# Side-chain replacements in a nanobody against a DUF447 family protein

The chosen site on this DUF447 family protein posed a problem of mixed chemistry. Its helices and loops placed phenylalanine, methionine and proline beside arginines, histidines and exposed backbone, so a binder had to cover nonpolar surface without stranding polar groups. The binder was a 113-residue nanobody (VHH). All structures and binding effects described here were computed, and none was measured.

Target sequence: MIHETIVTTAAHDGRPHIAPMGVRFDDGLAILAPFRPSATLDNIIATQAAVINFTTDARVFAGCVTGYANDWPTLPATVVNSVRLADSLAHTELELHSLQDDPQRPILRMKSVYRETHGPFEGFNRAQNAVVEGAILVSRLFMLPAEKVDSEMAYLQIAIDKTAGERERVAWNWITAAVKRHRANARTSGESPQPDTALNTSAPERR

Starting nanobody: QVQLQESGGGLVQAGGSLRLSCAASGNIDSGQATGWYRQAPGKEREFVAAIAPDGSTNYADSVKGRFTISRDNAKNTVYLQMNSLKPEDTAVYYCASTFNPYWGQGTQVTVSS

In silico complex, binder last:
Amino acid sequence: MIHETIVTTAAHDGRPHIAPMGVRFDDGLAILAPFRPSATLDNIIATQAAVINFTTDARVFAGCVTGYANDWPTLPATVVNSVRLADSLAHTELELHSLQDDPQRPILRMKSVYRETHGPFEGFNRAQNAVVEGAILVSRLFMLPAEKVDSEMAYLQIAIDKTAGERERVAWNWITAAVKRHRANARTSGESPQPDTALNTSAPERR
Amino acid sequence: QVQLQESGGGLVQAGGSLRLSCAASGNIDSGQATGWYRQAPGKEREFVAAIAPDGSTNYADSVKGRFTISRDNAKNTVYLQMNSLKPEDTAVYYCASTFNPYWGQGTQVTVSS
Repeated sequence: MIHETIVTTAAHDGRPHIAPMGVRFDDGLAILAPFRPSATLDNIIATQAAVINFTTDARVFAGCVTGYANDWPTLPATVVNSVRLADSLAHTELELHSLQDDPQRPILRMKSVYRETHGPFEGFNRAQNAVVEGAILVSRLFMLPAEKVDSEMAYLQIAIDKTAGERERVAWNWITAAVKRHRANARTSGESPQPDTALNTSAPERR
Repeated sequence: QVQLQESGGGLVQAGGSLRLSCAASGNIDSGQATGWYRQAPGKEREFVAAIAPDGSTNYADSVKGRFTISRDNAKNTVYLQMNSLKPEDTAVYYCASTFNPYWGQGTQVTVSS
């Protein structure tokens, strides 16, 4: 079973890093397998620590994967030399147990040393799931056929239209803007029906 | 946040070669594919090539067999080797990743006949 989580780490100097990451649990250990290059990997090697954050805030997933909002508030962890999300339902603090080194995809085995619940899970929301699936599509846009992406986005839009709140709509707008940015020829392959007003809130950055 | 910088553009004769570089800096994270796009004057920006974190690649049909994308993880740099260049390859070339939503200045490639 793979858990869709937010993994937080700190650089040696304390700078936070926030990454959506699938986490597996095996024999009481958390298993993380980032591809190189990875700030998450480098921070875990330097500090021997990480934090798993369990959240239903779809904006963190979409904002980090698209790059439209990747600087979310953090607090110091309770026991490890790392940070947690300031706003999450629960978090688990981890210490590095072992590293299986690899030139492309190292495996981190991490021991849970502290857990805390911050708020209740209030049930599934279809739009939150649609944002997570949309973020996965965005992370793979360069490798997927255009018609596959269009078909899946159209299906996910149904869940957004029926069940999205404010947070899910903000997150979904970042997802659709990222798809549009990838599609230089979107008009020739099945254009999104939404007007493109989201680009007016994105600062034109040269960095 | 990831910062991307394109370089290696220039003027070249048809049939010639260039190598473009996309140097990444800042908060690099796993799971990012890096891609190249190009935009000719008066045309829409189009996909050229991409490389995924596992080393798999994707190419536009117009460049298959002529262009090669590669990655040097030690330098955080993605390369686009462009061989057998044609006048229709003339464009500004941009690199992009999923974690950088903004376009940079790009690098100009001009292929003379």

Residues are numbered sequentially along each chain, without an antibody numbering scheme. Initially, the nanobody's CDR1 lay against target H17 and the P34–A39 stretch. CDR2 and nearby framework met target F35, F142 and M143, while CDR3 reached target V65, S139 and R181. Each variant was built on and compared with the working design, the best obtained up to that point.

## A52Y

CDR2 residue A52, which rested against target M143, was replaced by tyrosine. The variant was predicted to bind far more weakly and was discarded. It could not be placed reliably on the target, possibly because a rigid aromatic ring did not fit the space around the original methyl group.

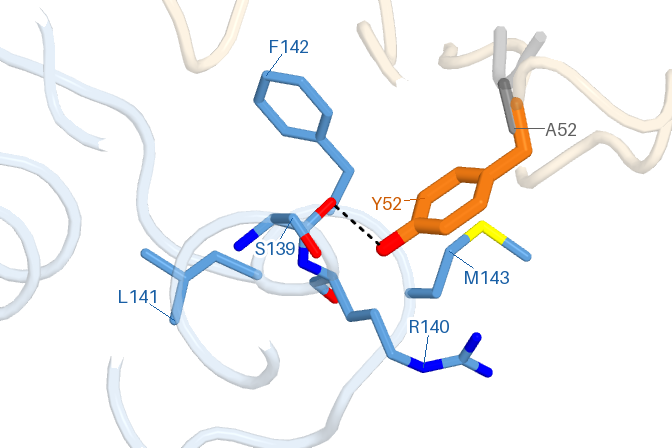
A52Y beside target S139 to M143, with the old side chain gray, the new one orange and target residues blue. Only one of the repeated predictions is pictured each time, with dashes for its possible hydrogen bonds; a bond that most other predictions lack is treated as absent in the text.

## S56N

S56 in CDR2 only grazed target M143. Replacing it with asparagine left predicted binding essentially unchanged, and serine stayed. The amide made the same marginal contact, apparently finding no new partner.

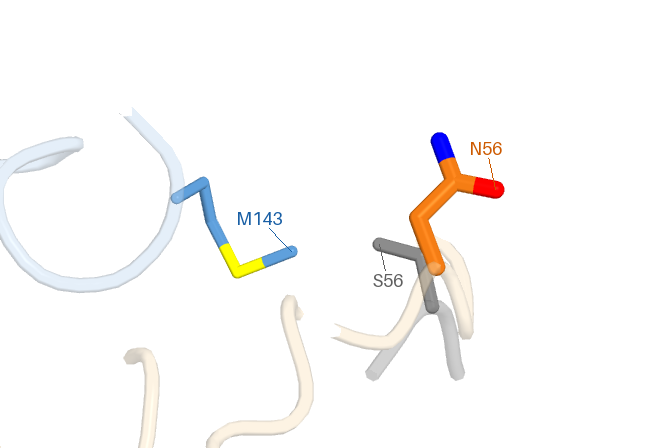
S56N near target M143.

## D29N+S30M+S56Y

In CDR1, D29 hydrogen-bonded to target H17 and S30 lay against target P34 and F35, while CDR2 residue S56 skimmed target M143. Replacing all three was predicted to impair binding severely, and the variant was dropped. No dependable binding mode emerged. The lost charge or either enlarged side chain could have been responsible.

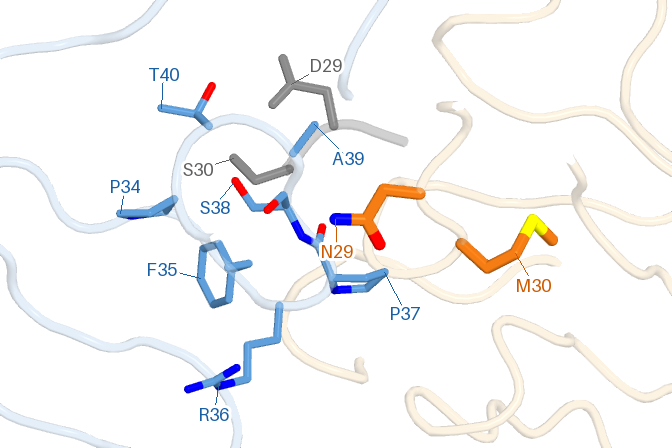
D29N and S30M near target P34 to T40, with the variant laid onto the earlier design's pose.

## P53N+S56E+N100G

In CDR2, P53 contacted target F35 and S56 sat at the edge of target M143. In CDR3, the backbone of N100 hydrogen-bonded to target R181. The triple replacement was predicted to improve binding and became the working design.

The nanobody moved somewhat. Its E56 formed a salt bridge with target R140, and N53 stayed on target F35 while adding a backbone hydrogen bond to target Q104. G100 lost the bond to target R181. Elsewhere, nanobody S30 and R45 bonded to the backbone of target P37 and N185, respectively, and nanobody Y37 traded its bond with target H182 for contact with target A186. The charge pairing was a plausible contributor, although no replacement was isolated.

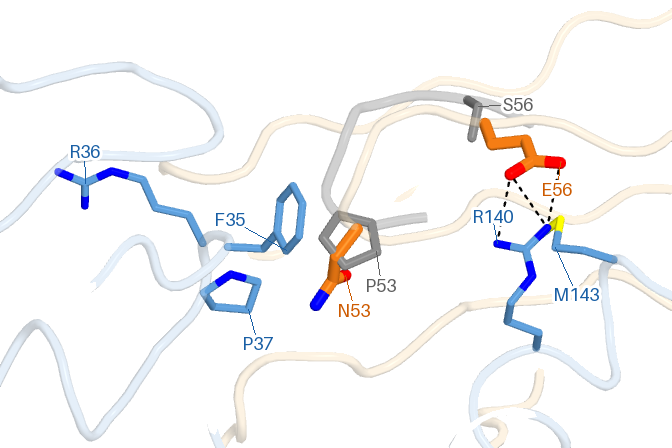
P53N and S56E with target F35, R36, P37, R140 and M143.

## A52M+F99T

CDR2 residue A52 now made only slight contact with target M143, and CDR3 residue F99 lay against target V65 and S139. With methionine and threonine in their places, the nanobody was predicted to bind more tightly, and both were carried forward.

M52 settled against target M143, whereas T99 only brushed target V65 to G67. Nanobody A33 regained contact with target F142, and S30 lost its backbone bond to target P37. Flexible methionine may have filled space that tyrosine could not, but the background had changed and F99T may have contributed.

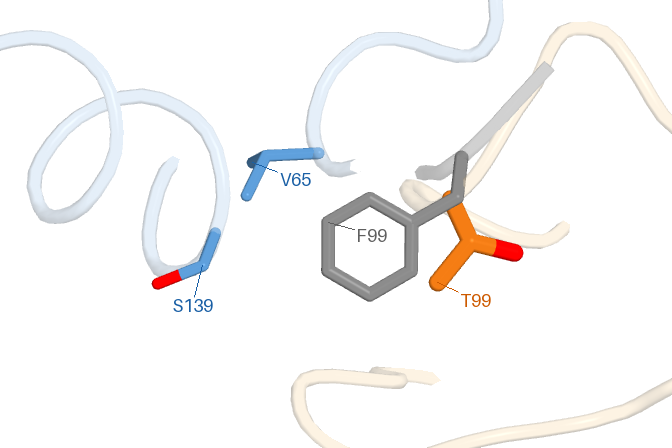
F99T with target V65 and S139.

## D54P+E56D+S97R

In CDR2, D54 contacted target F35 and bonded through its backbone to target Q104, while E56 paired with target R140. CDR3 residue S97 grazed target F142. The combined replacements were expected to reduce affinity and were not kept.

In a shifted pose, P54 retained F35 but lost the Q104 bond, D56 lost the salt bridge, and R97 gained nothing. Nanobody N53 and N73 also lost hydrogen bonds, despite new contacts from Q32 and M52. Proline lacks a backbone NH and aspartate has less reach than glutamate, so either may have mattered.

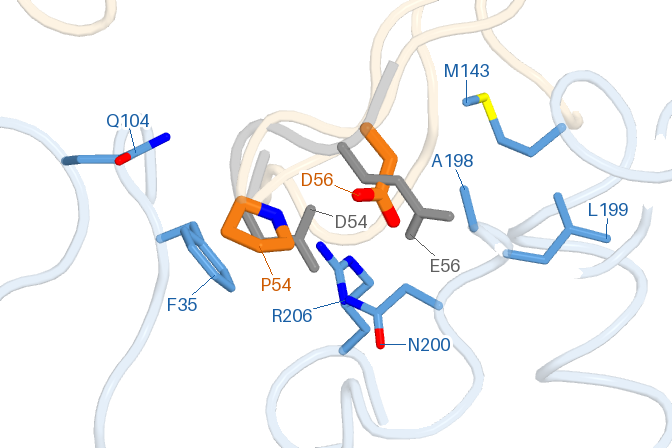
D54P and E56D with target F35, Q104, M143, A198, L199, N200 and R206.

## E56R

This replacement reversed the charge of nanobody E56, which paired with target R140 and contacted target M143. By the model, the variant was about as likely to bind, and glutamate was retained. The nanobody adopted a different pose, with R56 forming a salt bridge to target D87 near the positive target R167. The result therefore did not show that arginine suited the original location.

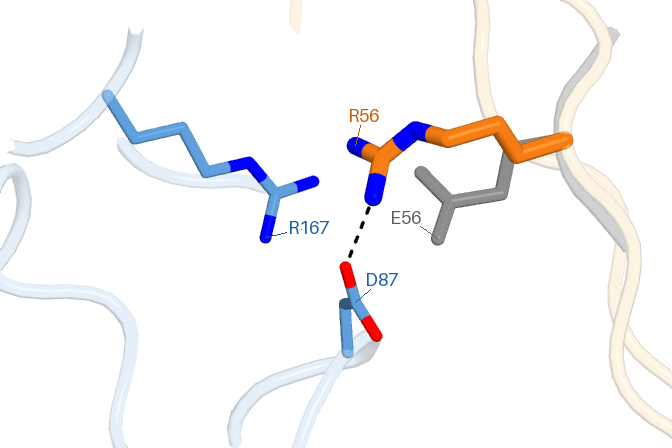
E56R with target D87 and R167, the old binder laid onto the new pose.

## P101R

CDR3 residue P101, which leaned on target R181, was replaced by arginine. This was expected to enhance affinity, and the variant became the working design. R101 lay near target R207, an ordinarily unfavorable pairing, while nanobody M52 gained contact with target R140. These contacts did not readily explain the gain, though removing proline may have let the loop relax.

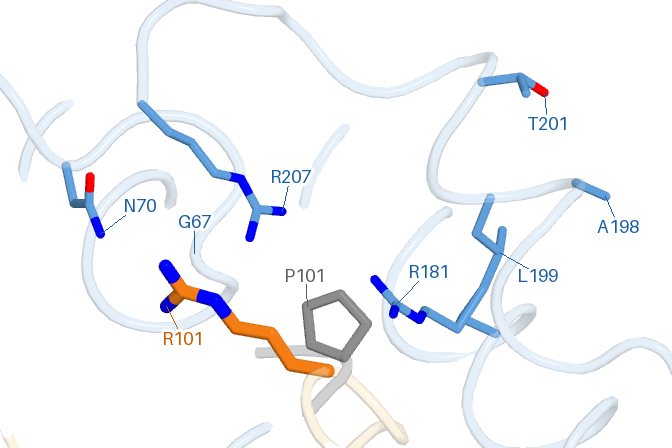
P101R with target G67, N70, R181, A198, L199, T201 and R207.

## T98Q

T98 in CDR3 lightly touched target V138, S139 and F142. Glutamine there made no appreciable difference to predicted binding and was not adopted. Q98 held no persistent target contact, while nanobody R45 came to rest on target N185. The threonine side chain apparently contributed little.

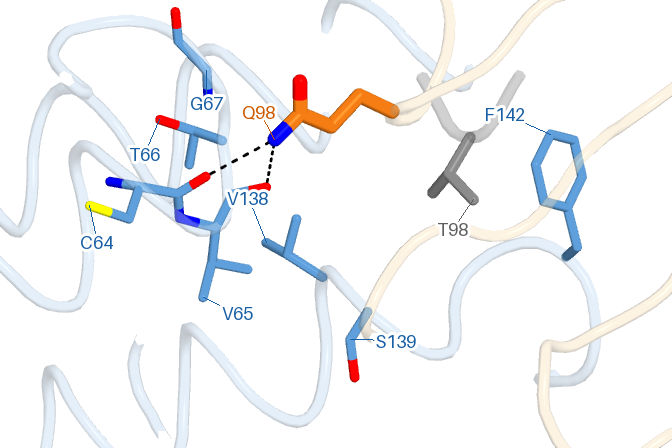
T98Q with target C64 to G67, V138, S139 and F142.

## A33N

CDR1 residue A33 sat against target F142. The asparagine variant was predicted to bind about equally well, so alanine remained. With some movement of the nanobody, N33 kept the F142 contact and hydrogen-bonded to the backbone of target S139. That bond may only have repaid the cost of removing water from the amide.

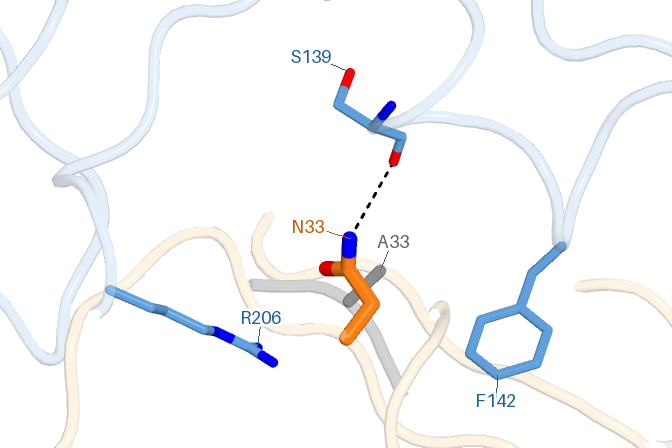
A33N with target S139, F142 and R206.

## D54S

Nanobody D54, which contacted target F35 and bonded to target Q104, was shortened to serine. No change in affinity was expected, and the working design stood. S54 kept F35 but lost the Q104 bond, and nanobody M52 and N53 lost contact with target R140 and F35, respectively. Neither the charge nor that bond appeared essential.

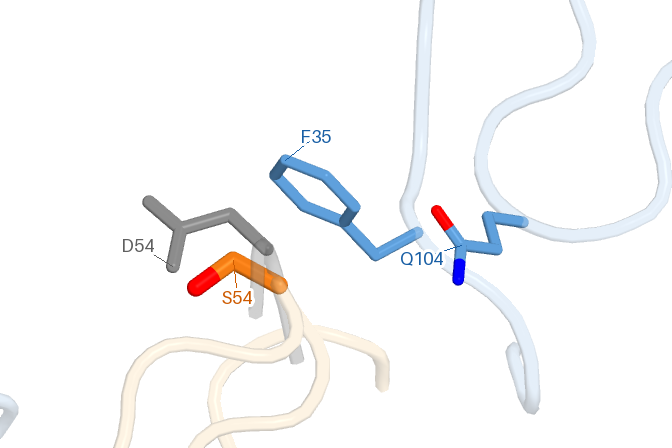
D54S with target F35 and Q104.

## S30I+G35S

In CDR1, S30 contacted target P34 and hydrogen-bonded to the backbone of target F35 and P37, while G35 grazed target F142. Replacing both made the nanobody far less likely to bind, by the model, and neither change was kept. No reliable complex was obtained. As with S30M, a hydroxyl had given way to nonpolar bulk, which suggested a tight polar niche, but neither serine replacement was tested alone.

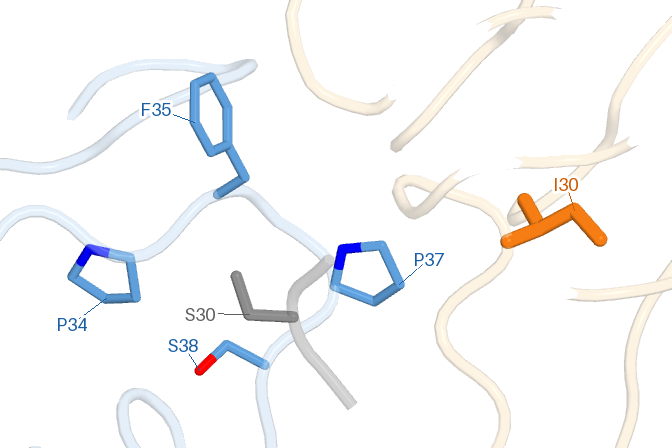
S30I with target P34, F35, P37 and S38, the variant laid onto the earlier design's pose.

## T34M

T34 in CDR1 had marginal contact with target F142. Methionine was predicted to impair binding and was rejected. M34 engaged F142 no further. Nanobody M52 lost target R140, while nanobody N73 and T98 gained hydrogen bonds to target R36 and H182, respectively. The contacts offered no clear explanation.

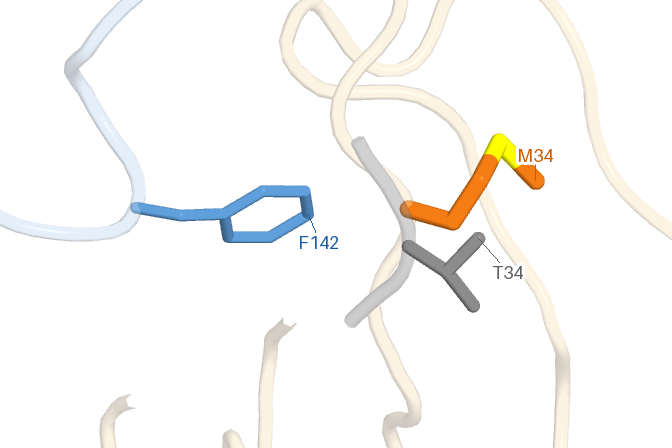
T34M near target F142.

## I28L

CDR1 residue I28 rested on target P37 and shared a backbone hydrogen bond with target A39. Predicted binding was much the same with leucine, and isoleucine stayed. L28 preserved both interactions, although nanobody M52 lost contact with target R140. Either aliphatic isomer seemed able to cover the proline.

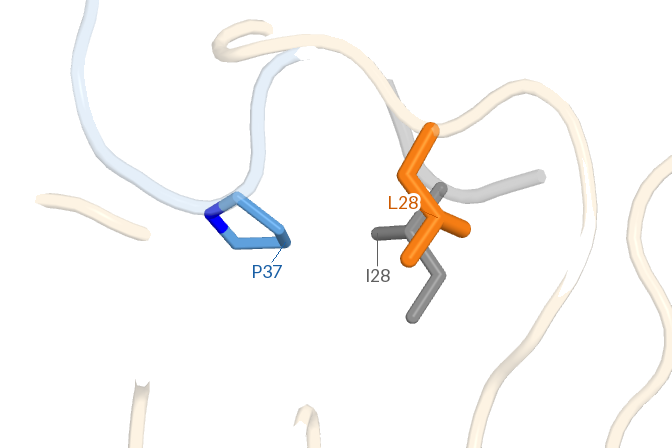
I28L with target P37.

## E56H

Nanobody E56, the partner of target R140 and M143, was replaced by histidine. A large reduction in affinity was expected, and glutamate was retained. The pose shifted, the salt bridge disappeared and H56 only skimmed M143. A mostly neutral ring probably could neither pair with R140 nor find an acidic partner as arginine had. Since serine and asparagine had been tolerated earlier, ring bulk may also have mattered.

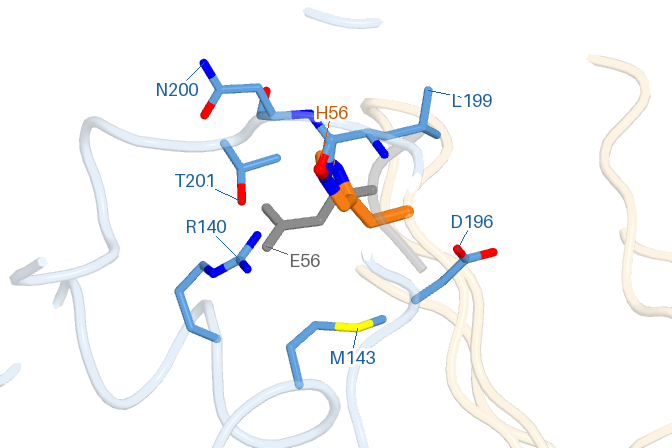
E56H with target R140, M143, D196, L199, N200 and T201.

## Q32F

Q32 in CDR1 had no lasting contact with the target. The phenylalanine variant was predicted to bind more tightly and became the working design. F32 also stayed clear of the target, but nanobody D29 gained hydrogen bonds to target S38 and the backbone of target T40. The effect was probably indirect, with the ring supporting a CDR1 conformation that positioned D29.

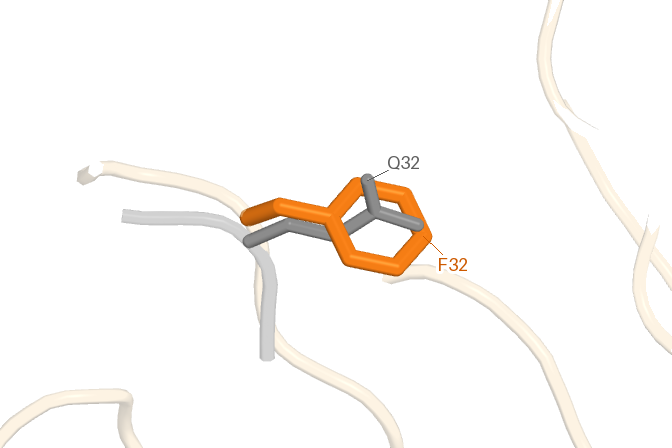
Q32F, with no target residue close enough to be drawn.

## S97L

CDR3 residue S97 lay at the margin of target F142 and N185. With leucine, the nanobody was predicted to bind more weakly, so serine remained. L97 still only grazed F142. Nanobody T99 gained a bond to target R181, but D29 loosened from target S38 and T40, and nanobody Y37 lost its bond to target N185. Added bulk may have disturbed neighboring residues, consistent with the earlier variant containing S97R.

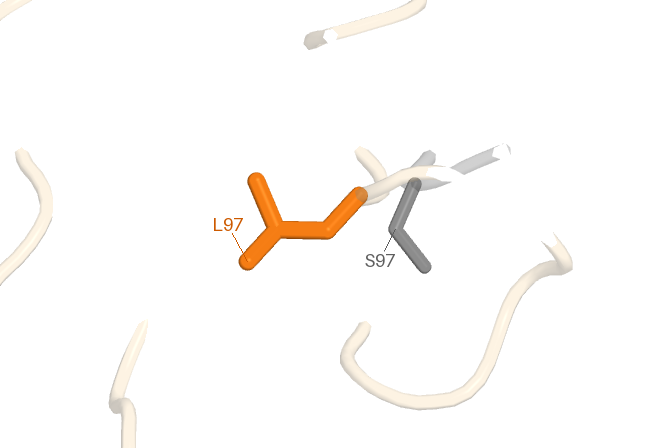
S97L, with no target residue close enough to be drawn.

## The resulting design

The best design carried Q32F+A52M+P53N+S56E+F99T+N100G+P101R. It was predicted to bind far more tightly than the starting nanobody, with a confidently modelled interface. In this complex, nanobody R101 contacted target G67 and hydrogen-bonded to its backbone.

Final nanobody: QVQLQESGGGLVQAGGSLRLSCAASGNIDSGFATGWYRQAPGKEREFVAAIMNDGETNYADSVKGRFTISRDNAKNTVYLQMNSLKPEDTAVYYCASTTGRYWGQGTQVTVSS

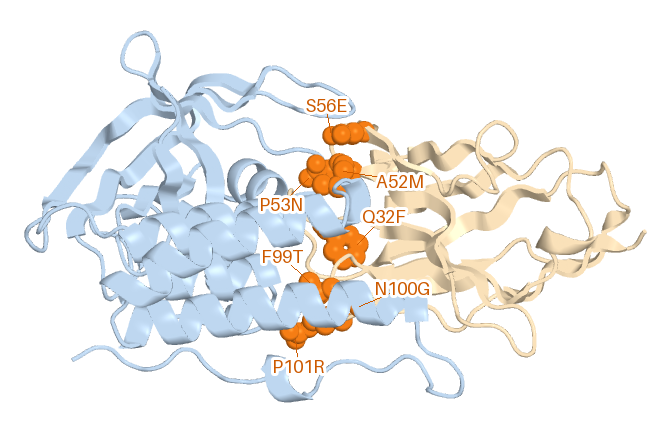
The whole final complex, with the target pale blue, the nanobody pale orange and side chains that differ from the start as orange spheres.

## What the predictions favor at this site

The predictions favored a nonpolar enclosure for target F142 and M143, supplied by nanobody A33, Y37, F47, A50 and a flexible M52. Beside it, nanobody E56 offered a carboxylate long enough to reach target R140.

At target H17 and P34 to T40, the favored CDR1 combined an aliphatic residue at 28, aspartate at 29 and a small hydroxyl at 30, although D29 and S30 were only replaced in combinations. Nanobody F32 appeared to help from outside the interface. Nanobody N53 and D54 covered target F35, with serine tolerated at 54. CDR3 bonded to target R181, H182 and N185 through its backbone, and arginine was preferred to proline at 101.

The predictions disfavored tyrosine at nanobody position 52, histidine at 56, methionine at 34 and bulk at 97. They also argued for caution in enlarging S30, and against assuming that an added hydrogen bond would raise affinity.